Q: The surface this binder covers is mostly helical. A greasy strip containing Leu35, Val82, Val86, Ile87 and Ile100 runs through it, Phe78, Met79 and Phe93 add further bulk, and charged residues such as Arg24, Asp27, Glu73 and Asp97 lie around it. It belongs to a DUF2383 domain-containing protein from Roseobacter. Here are the sequences.
Target: MNKENTSFHVGSDAERALQTLMTRVEDVRQGMERLVEEAKEDFEPVAEEFRELHEKHAAQLRSKLAEHGFDVEEGGSFMAKVHETVIAARSHFSHIDQNILASVRNGEQHVLNAFDDAINKVENDTLRDALKSMRSELRDCVERTRNLG
Starting binder, a 75-residue minibinder: HPLTERERRERKAELLSELAARLLEIIRRAARENSEEVARRFREVLEEFERQAGPYGYFPAEILKYRFNKVLESQ

Predicted structure:
């Protein structure tokens, strides 16, 4: 229990969970940035809502993790070409319509799971509360898509 | 000398880009030849993509699945 605390243990369970979370948030941030560019008009407002939220969460995570002494990578930035390859219109596929929402929810569930893991492992209450707030915002965003399809 | 962490991640991203391109080719083929063989091949290469991607590629995998399903719906 108290062995995982933290002031002297590099690579703790909490640090690994936070690294996974940062990586997952960066994955969906980059994906959604590209998805907005390819969205049809009826889907674009939803995609933009996710893009804005993930930009906010990525920034909040970087700030909070630095404040609490965690040294995590920015994560995933080297994956930009993969996201571009998969999403960009130059892939010879139609623009992305609202039918993508189930896939979006599936991808976002990986982020929600990473939030849950980090919440369970961090010891600092202020950081844990920030993570819970971000998770609630993402969960609410995901659930609103169920009204659409 | 062994690869640095940065070099290892870059090589992984190159591999994932190659697998993604192959998956997109299979999807284009499915648009012309909707068959069980094409679907099986898609699943096989997608599983390799997912295995290689680990924490970095769950969202791209979901997009690839969406594109495959979209092509099948157009049949």
């Amino acid at each position: 229990m108290n062995k995982e605390n933290t002031s002297f243990h590099v690579g703790s369970d909490a640090e690994r969970a936070l690294q996974t979370l940062m990586t997952r948030v960066e994955d969906v941030r980059q994906g959604m940035e590209r998805l907005v560019e390819e969205a049809k008009e009826d889907f674009e407002p939803v995609a933009e809502e996710f893009r804005e939220l993930h930009e906010k969460h990525a920034a909040q995570l970087r700030s909070k993790l630095a404040e609490h002494g965690f040294d995590v990578e920015e994560g995933g930035s080297f994956m930009a070409k993969v996201h571009e390859t998969v999403i960009a219109a130059r892939s010879h596929f139609s623009h992305i319509d609202q039918n993508i929402l189930a896939s979006v929810r599936n991808g976002e569930q990986h982020v929600l799971n990473a939030f849950d893991d980090a919440i369970n492992k961090v010891e600092n209450d202020t950081l844990r509360d920030a993570l819970k707030s971000m998770r609630s915002e993402l969960r609410d965003c995901v659930e609103r898509t169920r009204n659409l399809g | 000398h062994p690869l640095t962490e940065r070099e290892r991640r870059e090589r992984k991203a190159e591999l994932l880009s190659e697998l993604a391109a192959r998956l997109l080719e299979i999807i284009r083929r499915a648009a012309r030849e909707n068959s069980e063989e094409v679907a099986r091949r898609f699943r096989e290469v997608l599983e390799e993509f997912e295995r290689q991607a680990g924490p970095y590629g769950y969202f791209p995998a979901e997009i690839l699945k969406y594109r495959f399903n979209k092509v099948l719906e157009s049949q």
How does the binder sit there, and how firm is the evidence?

A: Its first and third helices supply most of the contacts, with Phe49 of helix 2 and Tyr56 of a loop adding to them. Every structure and every binding effect discussed here is computed, not measured, so real binding remains unknown. Each trial changes the best design so far, and a mutation is carried forward only if the predictions favor it.

Q: Trial 1 takes alanine 20 to glutamine, on helix 1. What happens?

A: It is predicted to weaken binding severely, so alanine stays. Ala20 makes only slight contact with the target's Thr85 and Val86, and the model finds no reliable placement for the glutamine variant. A likely reason is size and polarity: glutamine is a longer, polar side chain at a spot where alanine is small.

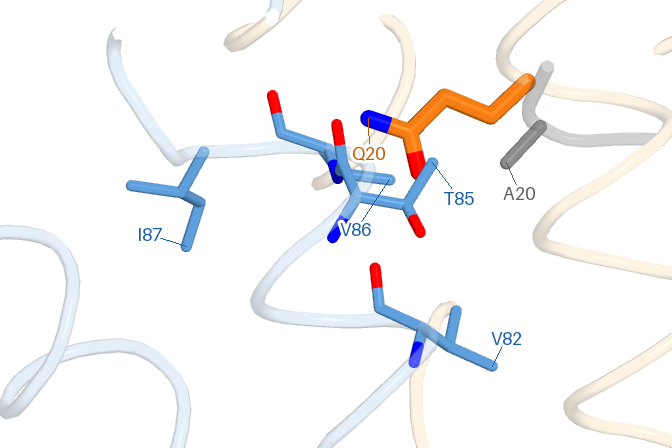
Binder alanine 20 to glutamine, old side chain gray and new one orange, laid onto the earlier pose near the target's Val82, Thr85, Val86 and Ile87 in blue. Throughout, dashed lines are the polar contacts of just the one model drawn; the text follows the consensus of the predictions, so the two can differ.

Q: Trial 2 takes phenylalanine 59 to tyrosine, on helix 3. Does the added hydroxyl matter?

A: It is computed to be neutral overall, and phenylalanine is retained. Phe59 packs against the target's Val28, Gly31, Met32, Leu35 and His83, and its backbone hydrogen-bonds to Asp27. Tyr59 keeps Val28, gives up the rest, and gains Gly107 and a hydrogen bond to Glu108. Binder Glu62 also gains hydrogen bonds to Ser103 and Asn106. These new polar contacts may offset the lost packing.

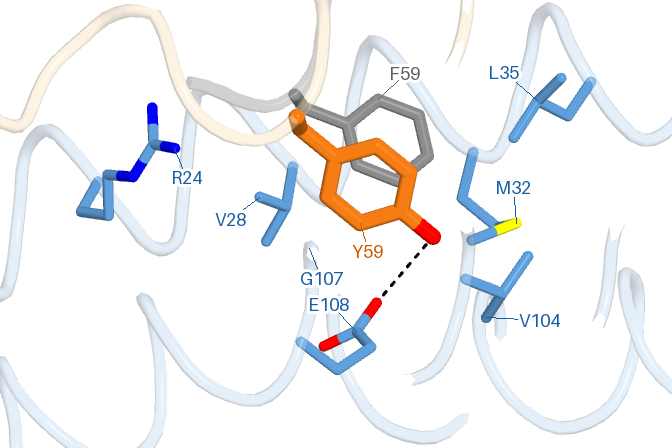
Binder phenylalanine 59 to tyrosine, with the target's Arg24, Val28, Met32, Leu35, Val104, Gly107 and Glu108.

Q: Trial 3 takes leucine 64 to glutamine, also on helix 3. And this one?

A: It is predicted to be very harmful, and leucine remains. Leu64 packs on the target's Val86, a contact between two greasy side chains. The glutamine variant has no dependable predicted pose, probably because a polar group is a poor partner for valine.

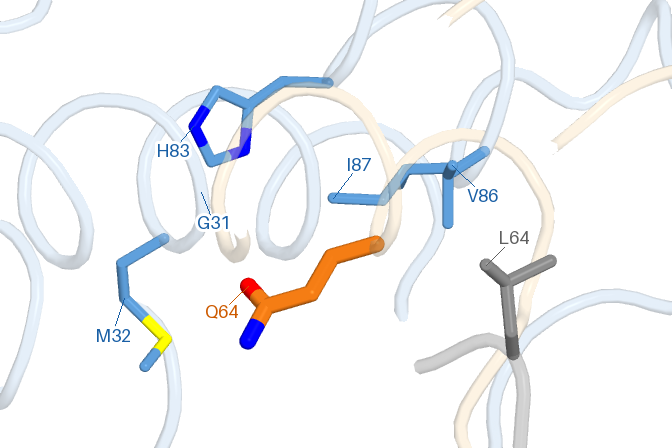
Binder leucine 64 to glutamine, laid onto the earlier pose beside the target's Gly31, Met32, His83, Val86 and Ile87.

Q: Trial 4 pairs isoleucine 63 to leucine with tyrosine 66 to tryptophan. Both lie on helix 3. How does the pair do?

A: The pair is predicted to be harmless but no improvement, so neither mutation is carried forward. Leu63 still packs on the target's Val86, Ile87 and Ile100, losing only Leu35. Tyr66 hydrogen-bonds to Asp97 and packs on Ile96, Asn99 and Ile100; Trp66 keeps that packing, adds Ser103, and hydrogen-bonds to Asn99 instead. Both replacements preserve the general character of the side chain, which may be why little changes.

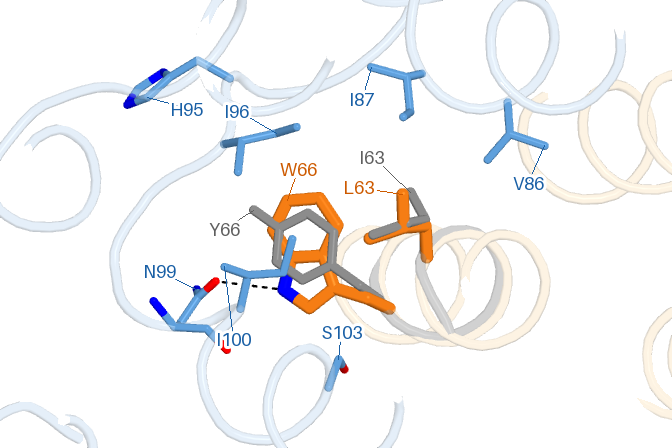
Binder isoleucine 63 to leucine and tyrosine 66 to tryptophan, with the target's Val86, Ile87, His95, Ile96, Asn99, Ile100 and Ser103.

Q: Trial 5 combines arginine 28 to asparagine, on helix 1, with tyrosine 66 to arginine, on helix 3. What is the result?

A: Together they are computed to be highly unfavorable, and both are dropped. Arg28 packs on the target's Phe93, while Tyr66 has the packing and hydrogen bonds just described. No trustworthy pose emerges for the double variant. Shortening one side chain and removing the aromatic ring of the other could each contribute, but the trial cannot divide the blame.

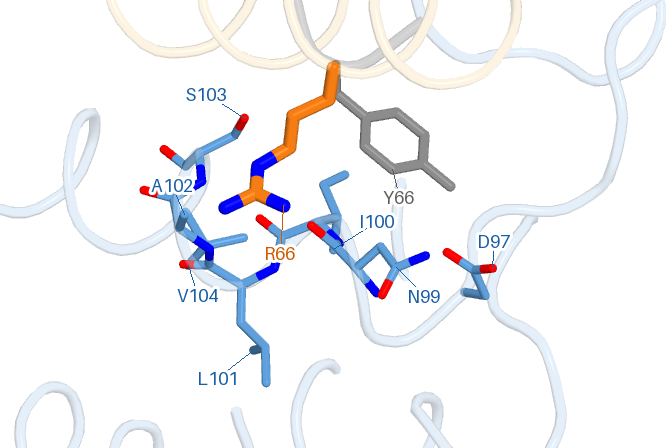
Binder tyrosine 66 to arginine, laid onto the earlier pose near the target's Asp97, Asn99, Ile100, Leu101, Ala102, Ser103 and Val104.

Q: Trial 6 takes arginine 67 to alanine, on helix 3. How much does that arginine contribute?

A: A great deal, it seems: the mutation is predicted to impair binding drastically, and arginine stays. Its side chain hydrogen-bonds to the backbone of the target's Val86 and Ile87 and packs on Phe93 and Ile96. Alanine is too short and nonpolar to replace those contacts, a plausible reason why the prediction gives no settled pose.

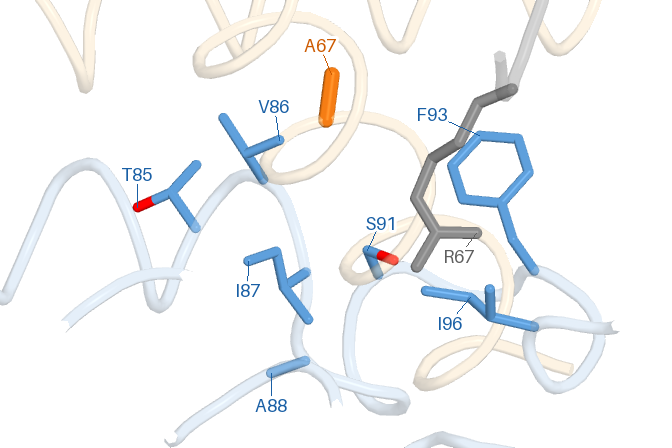
Binder arginine 67 to alanine, laid onto the earlier pose among the target's Thr85, Val86, Ile87, Ala88, Ser91, Phe93 and Ile96.

Q: Trial 7 returns to position 59, with phenylalanine 59 to histidine. What does the smaller, more polar ring do?

A: Binding is predicted to stay about level, so phenylalanine is kept. His59 retains only Val28 from the target residues that Phe59 touches, and the backbone hydrogen bond to Asp27 disappears. Elsewhere, binder Lys12 gains packing on Phe78, and Tyr56 on Ser77. Whether those gains balance the losses is unclear; the contacts alone don't settle it.

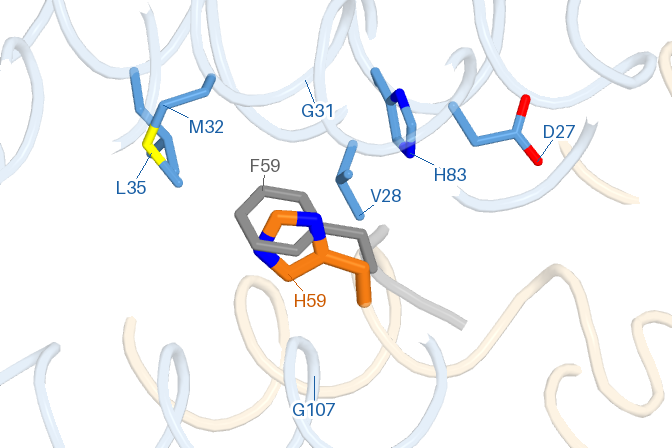
Binder phenylalanine 59 to histidine, with the target's Asp27, Val28, Gly31, Met32, Leu35, His83 and Gly107.

Q: Trial 8 joins alanine 20 to serine, on helix 1, and lysine 70 to glutamate, on helix 3. What follows?

A: The combination is predicted to weaken binding by a wide margin, and neither mutation is kept. Lys70 forms a salt bridge with the target's Asp97. Glutamate would put a negative charge near another negative charge, a likely source of trouble, although Ser20 may share responsibility. The variant has no pose to rely on.

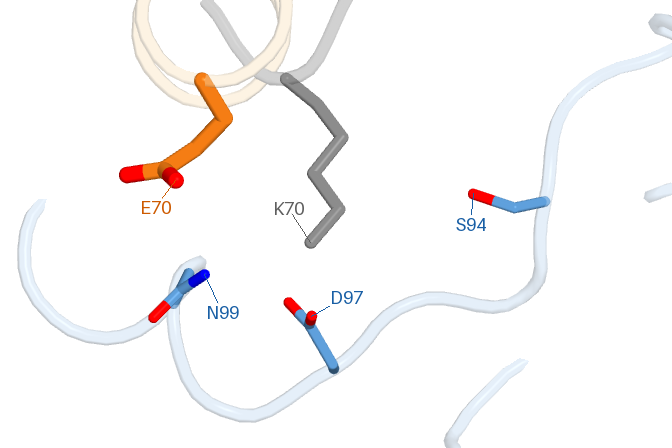
Binder lysine 70 to glutamate, laid onto the earlier pose near the target's Ser94, Asp97 and Asn99.

Q: Trial 9 takes proline 55 to aspartate, in the loop before helix 3. Does a charge suit this spot?

A: It is predicted to improve binding, and Asp55 joins the best design so far. Pro55 only grazes the target's Thr23 and Arg24. Asp55 packs on both and forms a salt bridge with Arg24, so the pairing of opposite charges probably helps. Nearby, Tyr56 gains packing on Gly75, and the backbone of Tyr58 gains a hydrogen bond to Asp27.

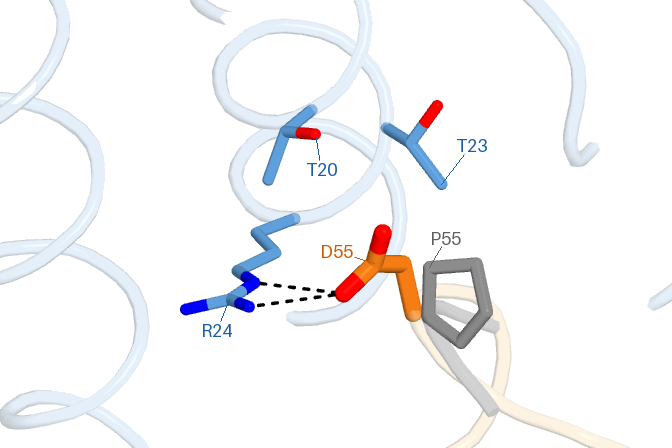
Binder proline 55 to aspartate, with the target's Thr20, Thr23 and Arg24.

Q: Trial 10 takes tyrosine 56 to histidine, next door in the same loop, with Asp55 in place. What changes?

A: This mutation is computed to be favorable and is carried forward. Tyr56 packs on the target's Thr23, Gly75, Gly76, Phe78 and Met79; His56 keeps Thr23, Phe78 and Met79 but loses the glycines. Binder Arg28 also loses its packing on His92. With fewer contacts listed, the gain has no evident explanation here.

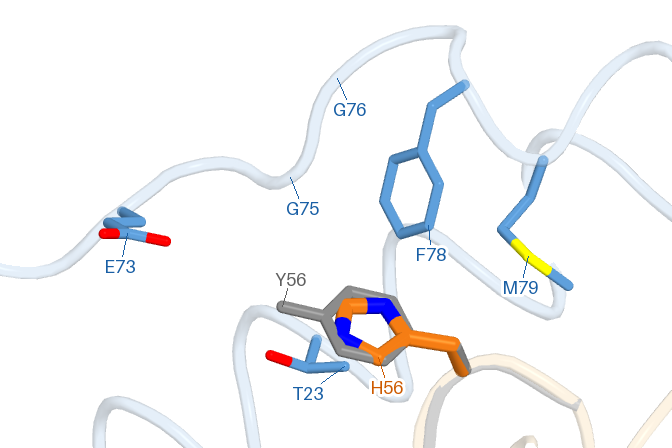
Binder tyrosine 56 to histidine, with the target's Thr23, Glu73, Gly75, Gly76, Phe78 and Met79.

Q: Trial 11 tries arginine 67 to alanine again, now alongside Asp55 and His56. Does the new background alter the answer?

A: No: it is again predicted to be severely harmful, and arginine remains. In this background, Arg67 hydrogen-bonds to the backbone of the target's Val86. Alanine cannot make that side-chain bond, which fits the loss of any convincing pose.

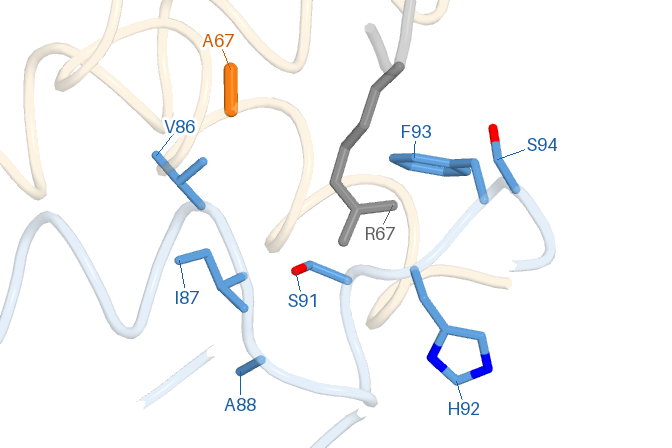
Binder arginine 67 to alanine in the updated design, laid onto the earlier pose near the target's Val86, Ile87, Ala88, Ser91, His92, Phe93 and Ser94.

Q: Trial 12 pairs serine 17 to threonine, on helix 1, with lysine 70 to arginine, on helix 3. How do they fare?

A: The pair is predicted to strengthen binding, and both mutations are carried forward. Thr17 makes the same slight contacts as Ser17, with the target's Lys81, Val82 and Thr85. Arg70 preserves the salt bridge with Asp97 and adds packing on Asn99, while binder Tyr66 loses its hydrogen bond to Asp97. Arginine's larger, still positive side chain may help, but the two effects are not separated.

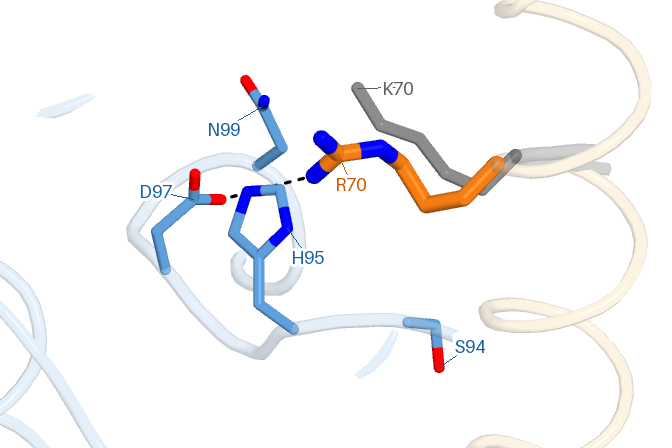
Binder lysine 70 to arginine, with the target's Ser94, His95, Asp97 and Asn99.

Q: Trial 13 takes tyrosine 58 to proline, at the start of helix 3. What does it do?

A: It is predicted to weaken binding, so tyrosine stays. Tyr58 packs on the target's Arg24 and His110, and its backbone hydrogen-bonds to Asp27. Pro58 keeps only His110. Asp55 gains contact with Thr20, including a hydrogen bond, but this apparently doesn't compensate for the lost contacts.

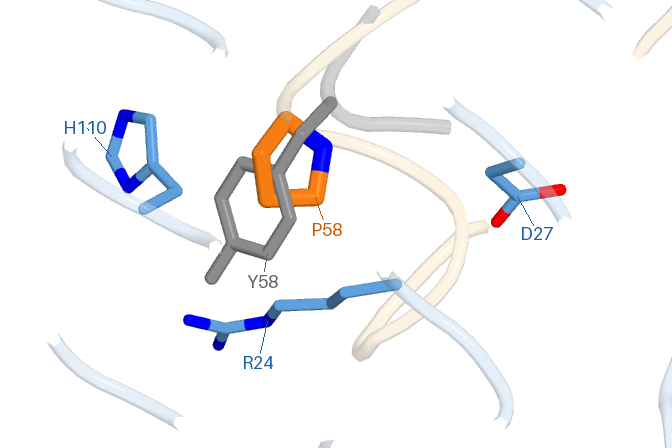
Binder tyrosine 58 to proline, with the target's Arg24, Asp27 and His110.

Q: Trial 14 changes two helix 1 residues, glutamate 5 to arginine and arginine 9 to glutamine. Where does that leave binding?

A: Essentially unchanged, by prediction, so the original pair is kept. Arg9 has a salt bridge with the target's Glu73 and packs on Phe78; Gln9 retains only the packing. Glu5 has no steady contact, whereas Arg5 lightly touches Glu73. The new positive charge may partly cover for the one removed, though the pair cannot prove it.

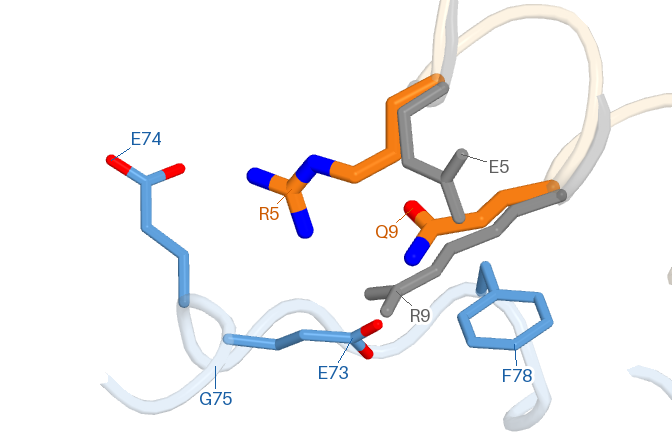
Binder arginine 9 to glutamine and glutamate 5 to arginine, with the target's Glu73, Glu74, Gly75 and Phe78.

Q: Trial 15 takes isoleucine 63 to serine, on helix 3. Can a small polar residue serve there?

A: It is computed to be extremely unfavorable, and isoleucine remains. Ile63 packs on the target's Val86, Ile87 and Ile100. Serine is smaller and polar, so it probably cannot replace that greasy contact, and no credible pose is predicted.

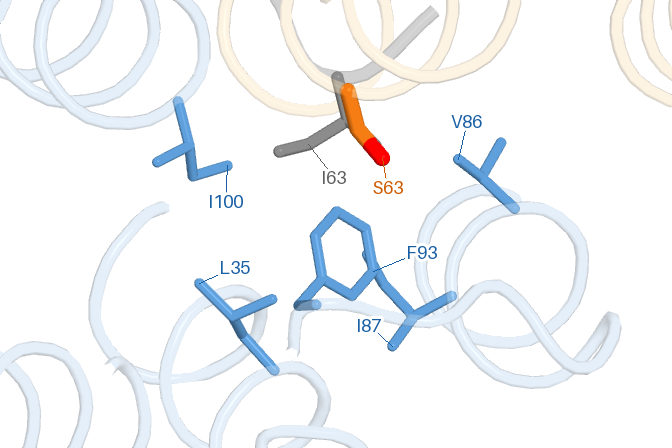
Binder isoleucine 63 to serine, with the target's Leu35, Val86, Ile87, Phe93 and Ile100.

Q: Trial 16 combines arginine 28 to glutamine, on helix 1, with phenylalanine 49 to leucine, on helix 2. What is the outcome?

A: The double mutation is predicted to impair binding heavily, and the best design so far stands. Arg28 packs on the target's Phe93, and Phe49 on Val82. Losing arginine's charge or phenylalanine's ring could matter, but with no reliable pose and two changes at once, the cause stays open.

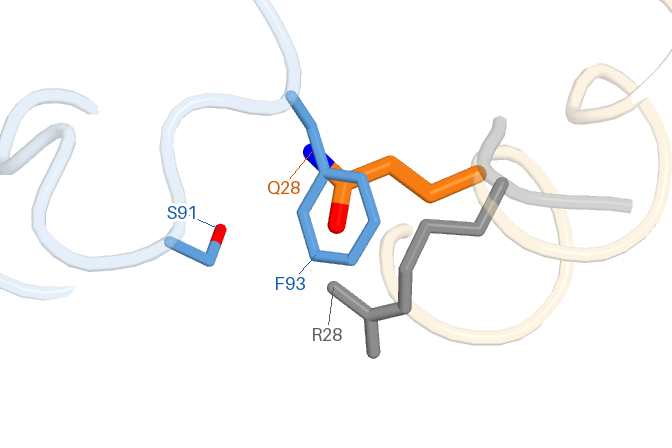
Binder arginine 28 to glutamine, laid onto the earlier pose near the target's Ser91 and Phe93.

Q: Which design finishes best?

A: The one from trial 12, carrying Thr17, Asp55, His56 and Arg70. It is predicted to bind far better than the start, with a confidently modelled interface.
Final binder: HPLTERERRERKAELLTELAARLLEIIRRAARENSEEVARRFREVLEEFERQAGDHGYFPAEILKYRFNRVLESQ

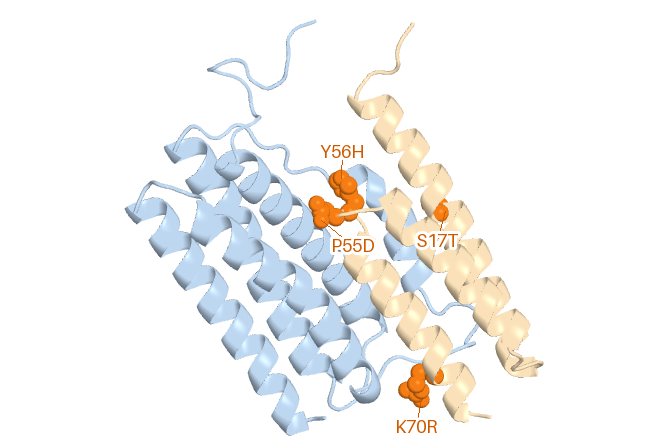
The whole final complex, target pale blue and binder pale orange, with the side chains that differ from the start shown as orange spheres.

Q: What, then, does this target want from a binder?

A: The predictions favor greasy side chains at 63 and 64, facing Val86 and its neighbors, and a small alanine at 20. They favor arginine at 67, where alanine fails in two backgrounds, and tyrosine rather than proline at 58. Aspartate at 55 suits Arg24, and histidine at 56 is favored without a clear reason. At 70, a positive charge suits Asp97; arginine's advantage over lysine was seen only together with Thr17. Position 59 is more forgiving, since phenylalanine, tyrosine and histidine come out alike. Tyrosine 66 can apparently become tryptophan when Leu63 accompanies it. What to avoid is polar replacement at 63 or 64, and probably negative charge at 70. Arg28 and Phe49 are best left alone, though their separate importance remains untested.